The target was a NIPSNAP family protein from the bacterium Leisingera, or possibly one domain of it. Its binding site spanned a helical surface and neighbouring beta strands, and the binder was an 86-residue minibinder.

Target sequence: MLYDLRTYRCRPGTMRRQLDFYAEQGFDAQRRHLGEPLFYGSVETGDVNSYVHLWQYRDAADRQTRRAALYKDPDWLEYRTRGAAFGYQTEQHNTLLRPAAFWTPPHQD

Starting binder sequence: MKKGDYKVGDTEVFSLDIVVDGNTLFIEIFLVSKKGATAVMLKYNADDDELTITAYSPKGKADPKLSKAEKKIVEAVLEEAKKLLR

Predicted starting complex, target first:
């Protein structure tokens, strides 16, 4: 299994607008292709103008295949294009993670 | 990666994902310009020097022709990403 932990930073005062925009225009398209995220939420302490989300894939090739299918979806491309124009997000980072051999995810749908 | 890390003319990288799996690079680039946006997906296999490039645009075109600026950025990103290979 391969995990993709994504951290997105927003300009102060724009994170709620970004998350509302995502909920309305991006979330359905993304989960159609990537499945349900393991977590999606905002940072409560520390860098509070950030939100994080965690995705699960079989391996790097599966991630590439599913993300390519996502970018074929015109709903997703429109979401990304509008998002770039709004300019709420200032940084994004992803960290690929592999589970420790002893660890089993608590839920698998 | 931060927005604007690569720029040629009015074309810049809005987001960039690079994944290394053995001798294979998987790269995802979202490019923006005054003309619009383009998603570029690359797969590079260092074992046989094979490169696959696929591009998508919001107008629903699969595999749009990349502009001169977009090609320069894609080449720069690929060359930098190859440094991650072992």
């Amino acid at each position: 299994m391969l995990y993709d932990l994504r951290t997105y930073r927003c300009r102060p005062g724009t994170m709620r607008r970004q998350l509302d925009f995502y909920a309305e225009q991006g979330f359905d398209a993304q989960r159609r292709h990537l499945g349900e995220p393991l977590f999606y939420g905002s940072v409560e302490t520390g860098d509070v103008n950030s939100y994080v989300h965690l995705w699960q894939y079989r391996d790097a090739a599966d991630r590439q295949t599913r993300r390519a299918a996502l970018y074929k979806d015109p709903d997703w491309l429109e979401y990304r294009t509008r998002g770039a124009a709004f300019g709420y997000q200032t940084e994004q980072h992803n960290t690929l993670l592999r589970p420790a051999a002893f660890w089993t995810p608590p839920h698998q749908d | 990666m931060k927005k604007g890390d690569y720029k040629v003319g009015d074309t810049e990288v809005f987001s960039l994902d690079i994944v290394v799996d053995g001798n294979t690079l998987f790269i995802e680039i979202f490019l923006v310009s005054k003309k619009g946006a383009t998603a570029v997906m690359l797969k590079y296999n260092a074992d046989d020097d094979e490169l696959t490039i696929t591009a998508y645009s919001p107008k629903g075109k699969a595999d749009p022709k990349l502009s001169k600026a977009e090609k320069k950025i894609v080449e720069a990103v690929l060359e930098e990403a190859k440094k991650l290979l072992r």

The binder's strands initially lay across the site, with D17 and E28 paired with target arginines and F26 and F30 resting on the helical surface. All structures were modelled, and every gain, loss or tie in affinity was a computational estimate rather than a measurement.

The first mutant combined K2I, F26W, A39M and Y56K in the binder, and its predicted affinity fell. The loop residue I2 lost lysine's salt bridge to target E91, and K56 lost tyrosine's contact with target Y71 and K72. The larger W26 and M39 reached no new partners. The lost contacts may have mattered, but no mutation was isolated, and the starting design stayed in place.

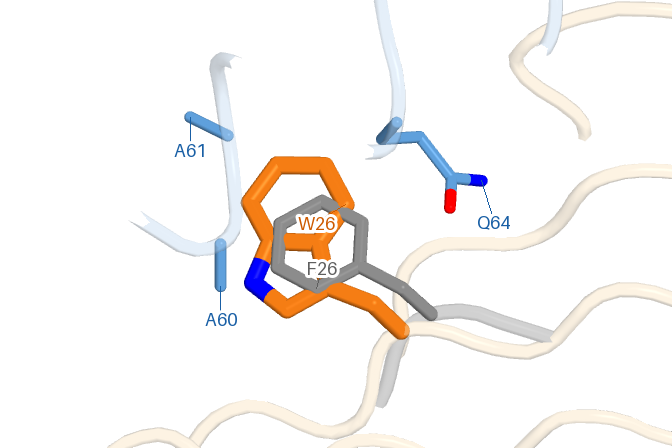
F26W beside target A60, A61 and Q64, with the old side chain gray, the new one orange and target residues blue. The close-ups each come from a single predicted structure, whose polar contacts are dashed; the description keeps to bonds found in a majority of the models.

K2N with F14W left predicted affinity about the same. N2 only grazed target E91 and H93, while W14, on the first strand, lay against target G87 as well as A84. Either the E91 salt bridge was dispensable or the larger ring made up for it. Neither mutation was kept.

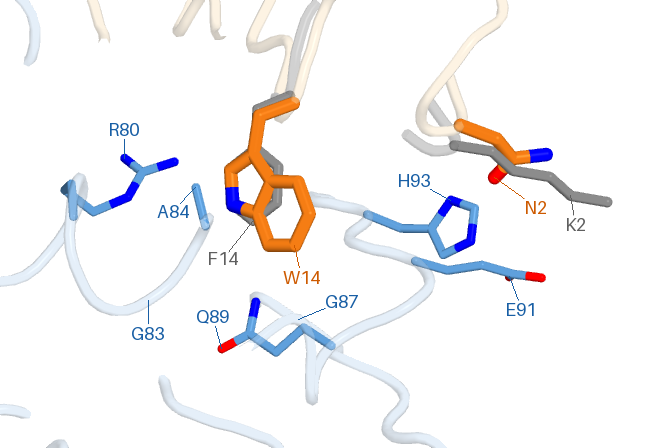
F14W and K2N with nearby target residues, including A84, G87, E91 and H93.

F14Q with F26Y was expected to enhance affinity, and this became the best design so far. Q14 still touched target A84, and Y26, on the second strand, still covered target A60, A61 and Q64. Binder M41 gained contact with that same glutamine. Both mutations added polarity, which might suit partly exposed positions, but the contacts offered little explanation.

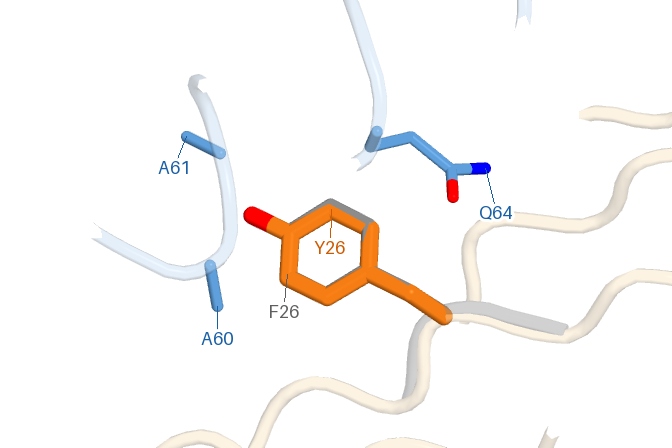
F26Y next to target A60, A61 and Q64.

Adding S15E and E70Q made no appreciable difference to predicted affinity. On the first strand, serine had hydrogen-bonded to target R80; the longer, charged glutamate formed salt bridges with target R6 and R80 and a hydrogen bond with Y8. However, binder E28 lost its hold on target Y71, possibly offsetting the gain. Position 70, in the binder's helix, had no lasting target contact either way. The pair was dropped.

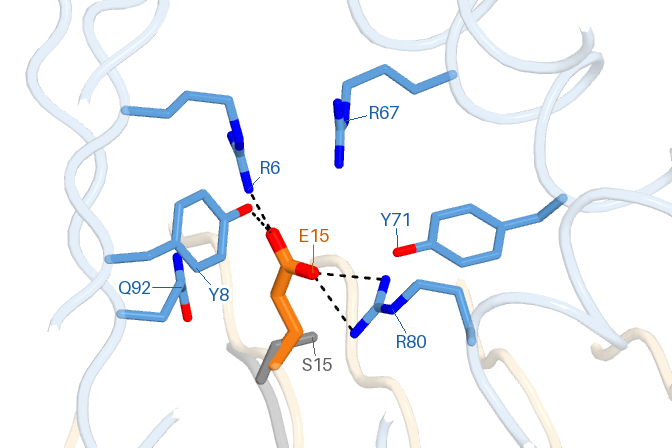
S15E among target R6, Y8, R67, Y71, R80 and Q92.

The I18V and M41I mutant also ranked level with the best design so far and was set aside. Position 18 stayed out of the interface. On the third strand, the shorter, branched I41 exchanged methionine's contacts with target Q64, R67 and A68 for one with Y71. Binder E28 gained a salt bridge to target R63 but lost its hydrogen bond to Y71.

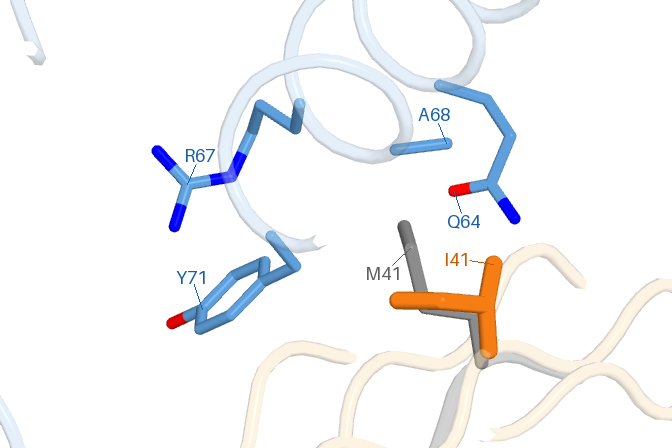
M41I facing target Q64, R67, A68 and Y71.

Predicted affinity rose with E12A, Q14E, S15E and M41I together, and all four were carried forward. E15 formed salt bridges with target R6, R67 and R80 and hydrogen-bonded to Y8. I41 sat against target Q64 and A68, E14 stayed on A84, and position 12 remained clear of the target. The backbones of binder L16 and I27 gained hydrogen bonds to target Q92 and Q64, respectively. Acidic side chains plausibly suited this arginine-rich surface. Yet S15E and M41I had each appeared in a neutral mutant, so the gain may have depended on the combination or on the other two mutations.

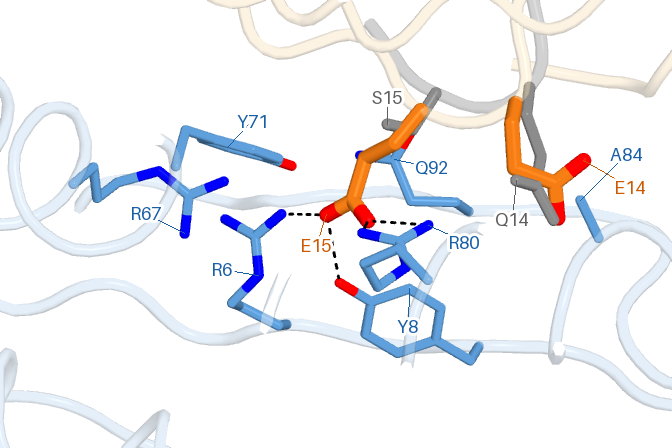
S15E and Q14E with target R6, Y8, R67, Y71, R80, A84 and Q92.

K2E with E15D ranked far lower and was discarded. Aspartate has glutamate's charge but is one carbon shorter, and D15 kept the salt bridge to target R80 while losing R6, R67 and Y8. E2 no longer touched target E91, whose like charge may have repelled it. Backbone hydrogen bonds from binder M1, K3 and L16 to the target strand carrying T90 and Q92 also disappeared.

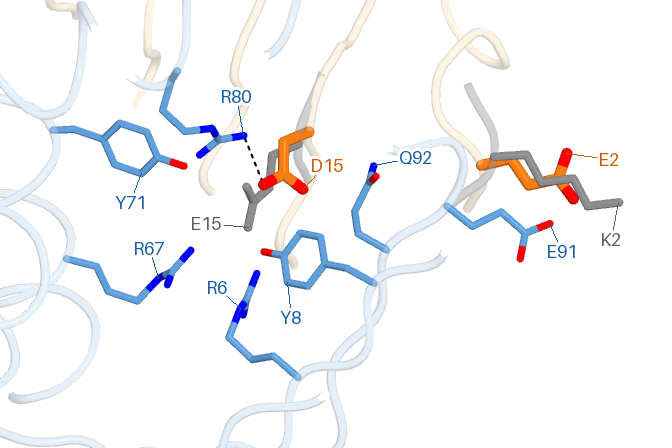
E15D and K2E with target residues including R6, Y8, R67, R80 and E91.

Pairing E15D with L42F likewise caused a large decrease in predicted affinity. This time D15 kept its polar links to target R6, R80 and Y8, but lost the R67 salt bridge and close packing with Y8. F42 retained leucine's backbone hydrogen bond to target Q64, whereas binder I27 and E28 lost their bonds to it. Two poor results with aspartate suggested that length mattered at position 15, although neither mutant tested it alone. E15 stayed.

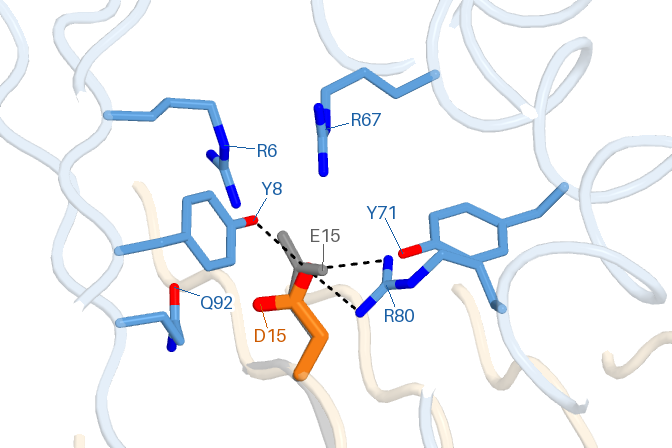
E15D near target R6, Y8, R67, Y71, R80 and Q92.

I27V and F30Y, both on the second strand, were together expected to reduce affinity sharply and were not kept. Y30 retained phenylalanine's contacts with target Y71, L77 and R80 and added a hydrogen bond to the L77 backbone. Meanwhile, binder V27 and E28 lost their hydrogen bonds to target Q64. Burying a hydroxyl can cost more than its new bond returns, so either the added polarity or the loosening at Q64 could have been responsible.

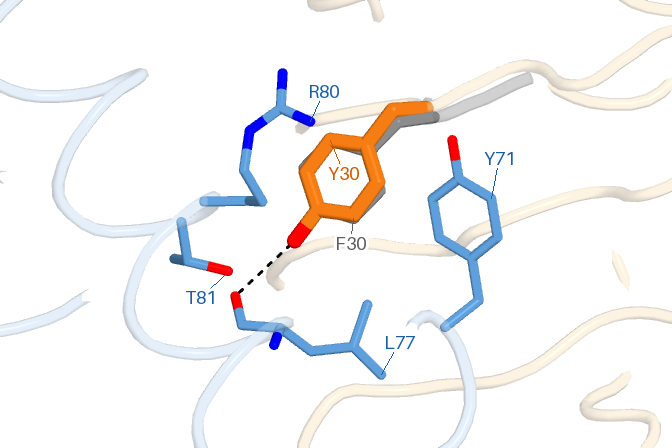
F30Y beside target Y71, L77, R80 and T81.

With K2G, E14D, E28P and Y56F, the mutant ranked far below the best design so far. Its position on the target was too uncertain to read new contacts, and it was dropped. E28P was a reasonable suspect: binder E28 had formed salt bridges with target R63 and R67 and a hydrogen bond with Q64, and proline both removes the charge and tends to disrupt a strand. The other mutations could also have contributed.

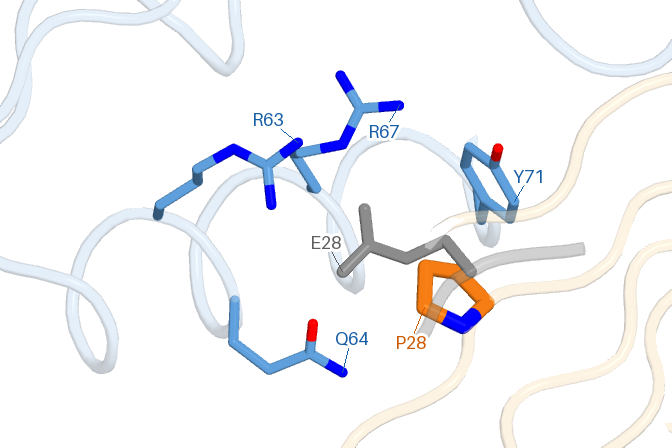
E28P with target R63, Q64, R67 and Y71.

Predicted affinity also dropped steeply for Y26I, E28T, F30W and P58L, which were discarded. Again the model gave no reliable binding arrangement. T28 lacked the charge to pair with target R63 and R67, I26 removed the ring over target A60 and A61, and W30 added bulk at a position facing target Y71 and R80. Binder P58, in a loop, had been only marginally in contact. These losses and additions could not be weighed separately.

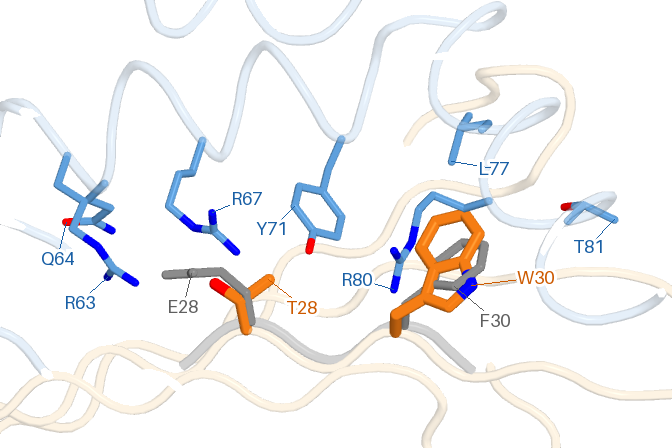
F30W and E28T with target R63, Q64, R67, Y71, L77, R80 and T81.

K3R with E14N left the ranking essentially unchanged, and neither was adopted. R3 preserved lysine's hydrogen bond to the target Q89 backbone but lost contact with T90. N14 traded contact with target A84 for a hydrogen bond to R80. Binder E15 also lost its salt bridge to target R67, which suggested that this bridge alone did not explain the aspartate results.

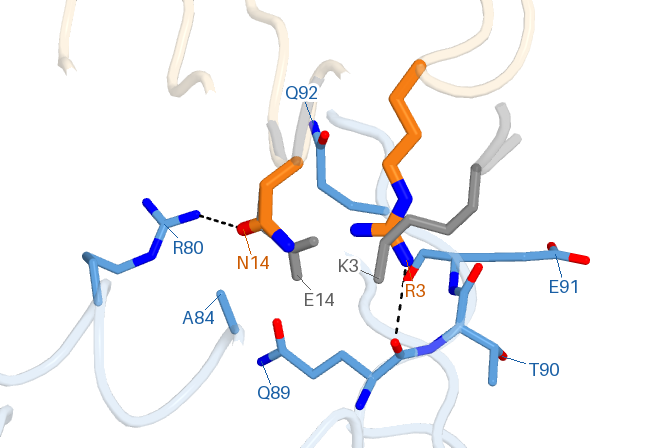
K3R and E14N near target R80, A84, Q89 and T90, with the old binder overlaid on the new pose.

D5N with F30L increased predicted affinity, making this the best design so far. Position 5, in a loop, had no persistent target contact before or after. The smaller L30 still lay against target Y71 and R80 but no longer reached L77. Binder K3 now hydrogen-bonded to the side chain of target Q89, though it also came near the positive R80. A compact hydrophobic residue may have fitted position 30 better, consistent with the tyrosine and tryptophan mutants, but D5N could have helped by altering the loop.

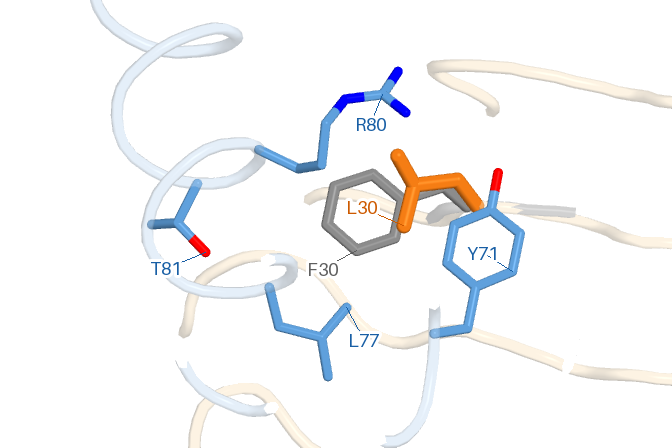
F30L against target Y71, L77, R80 and T81.

The V19L and G36D mutant ranked much lower and was not retained. On the first strand, L19 kept valine's contact with target L96 and also reached A60. Position 36 only brushed target T81 with either side chain, while binder M1 lost its backbone hydrogen bonds to target Q92 and H93. Leucine may have crowded the interface, or the loop may have needed glycine's flexibility; the contacts did not settle which.

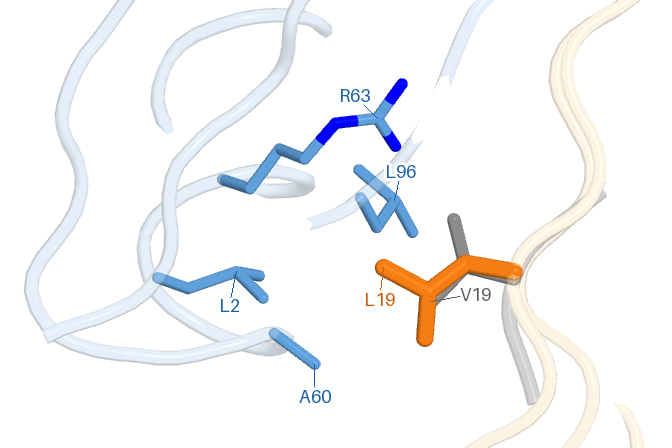
V19L among target L2, A60, R63 and L96.

For K3L with K43T, predicted affinity fell markedly, and both were dropped. L3 lay along target Q89 to Q92 and removed the like-charge pairing with R80, but its side chain could not hydrogen-bond to Q89. Position 43 remained at the fringe of target Q64. Binder D17 lost its hydrogen bond to target N94, and binder I27 and E28 lost theirs to Q64. Extra nonpolar contact seemed a poor exchange for these polar links.

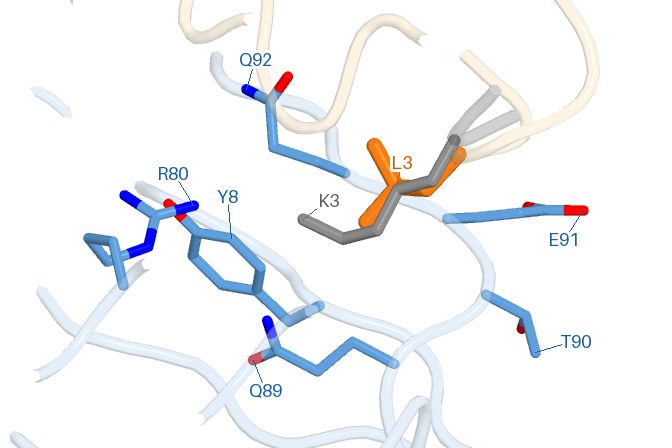
K3L with target Y8, R80, Q89, T90, E91 and Q92.

E14R, D21E, A39E and I41F were expected to reduce affinity greatly and were not carried forward. The binder shifted on the target. R14 left target A84 and brought positive charge toward an arginine-rich surface. E21 gained a salt bridge with target R98 but approached the negative D59. E39 placed a charge against target Y71, and the bulkier F41 added contact with R67. Mismatched charge, crowding or both might have caused the shift, in which binder M1 lost its backbone hydrogen bonds to the target.

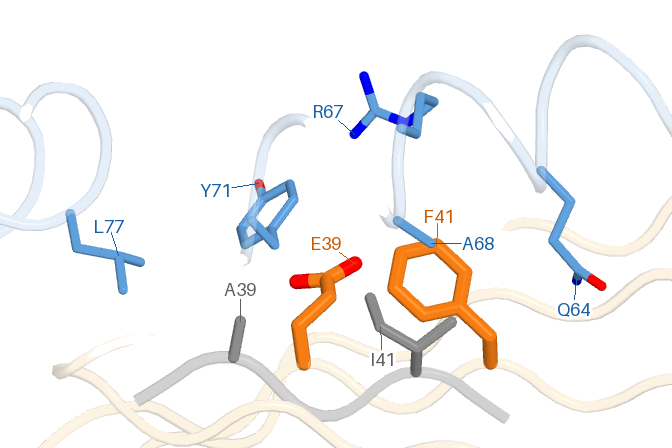
I41F and A39E beside target Q64, R67, A68, Y71 and L77.

The best design overall was the one that added D5N and F30L. Relative to the start, it carried D5N, E12A, F14E, S15E, F26Y, F30L and M41I. It ranked far higher, and its interface was modelled with confidence.

Final binder sequence: MKKGNYKVGDTAVEELDIVVDGNTLYIEILLVSKKGATAVILKYNADDDELTITAYSPKGKADPKLSKAEKKIVEAVLEEAKKLLR

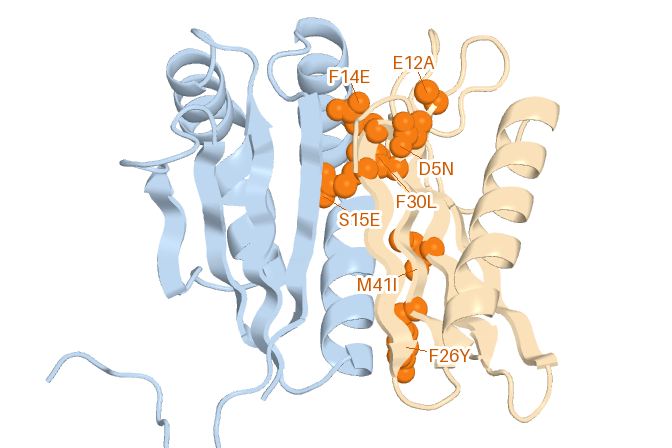
The whole final complex, with the target pale blue, the binder pale orange and side chains that differ from the start as orange spheres.

Overall, the predictions favored an acidic binder face against target R6, R63, R67 and R80, supplied by binder E15, D17 and E28, with glutamate preferred to aspartate at position 15. Around it, they favored binder Y26 over target A60, A61 and Q64, and compact hydrophobic side chains elsewhere: binder L30, A39 and I41 around target Y71, and binder V19 on target L96. Binder position 14 tolerated varied side chains, and position 3 appeared to suit a long hydrogen-bond donor reaching target Q89. Backbone hydrogen bonds to the target strand from T90 to H93, and hydrogen bonds to target Q64, were repeatedly lost in lower-ranked mutants.

The predictions argued against shortening binder E15, removing the charge of E28, making position 3 hydrophobic, placing arginine at position 14, or adding bulk at positions 19, 30 and 39, or an aromatic ring at 41. Because every mutant carried several mutations, these preferences remained inferences from combinations.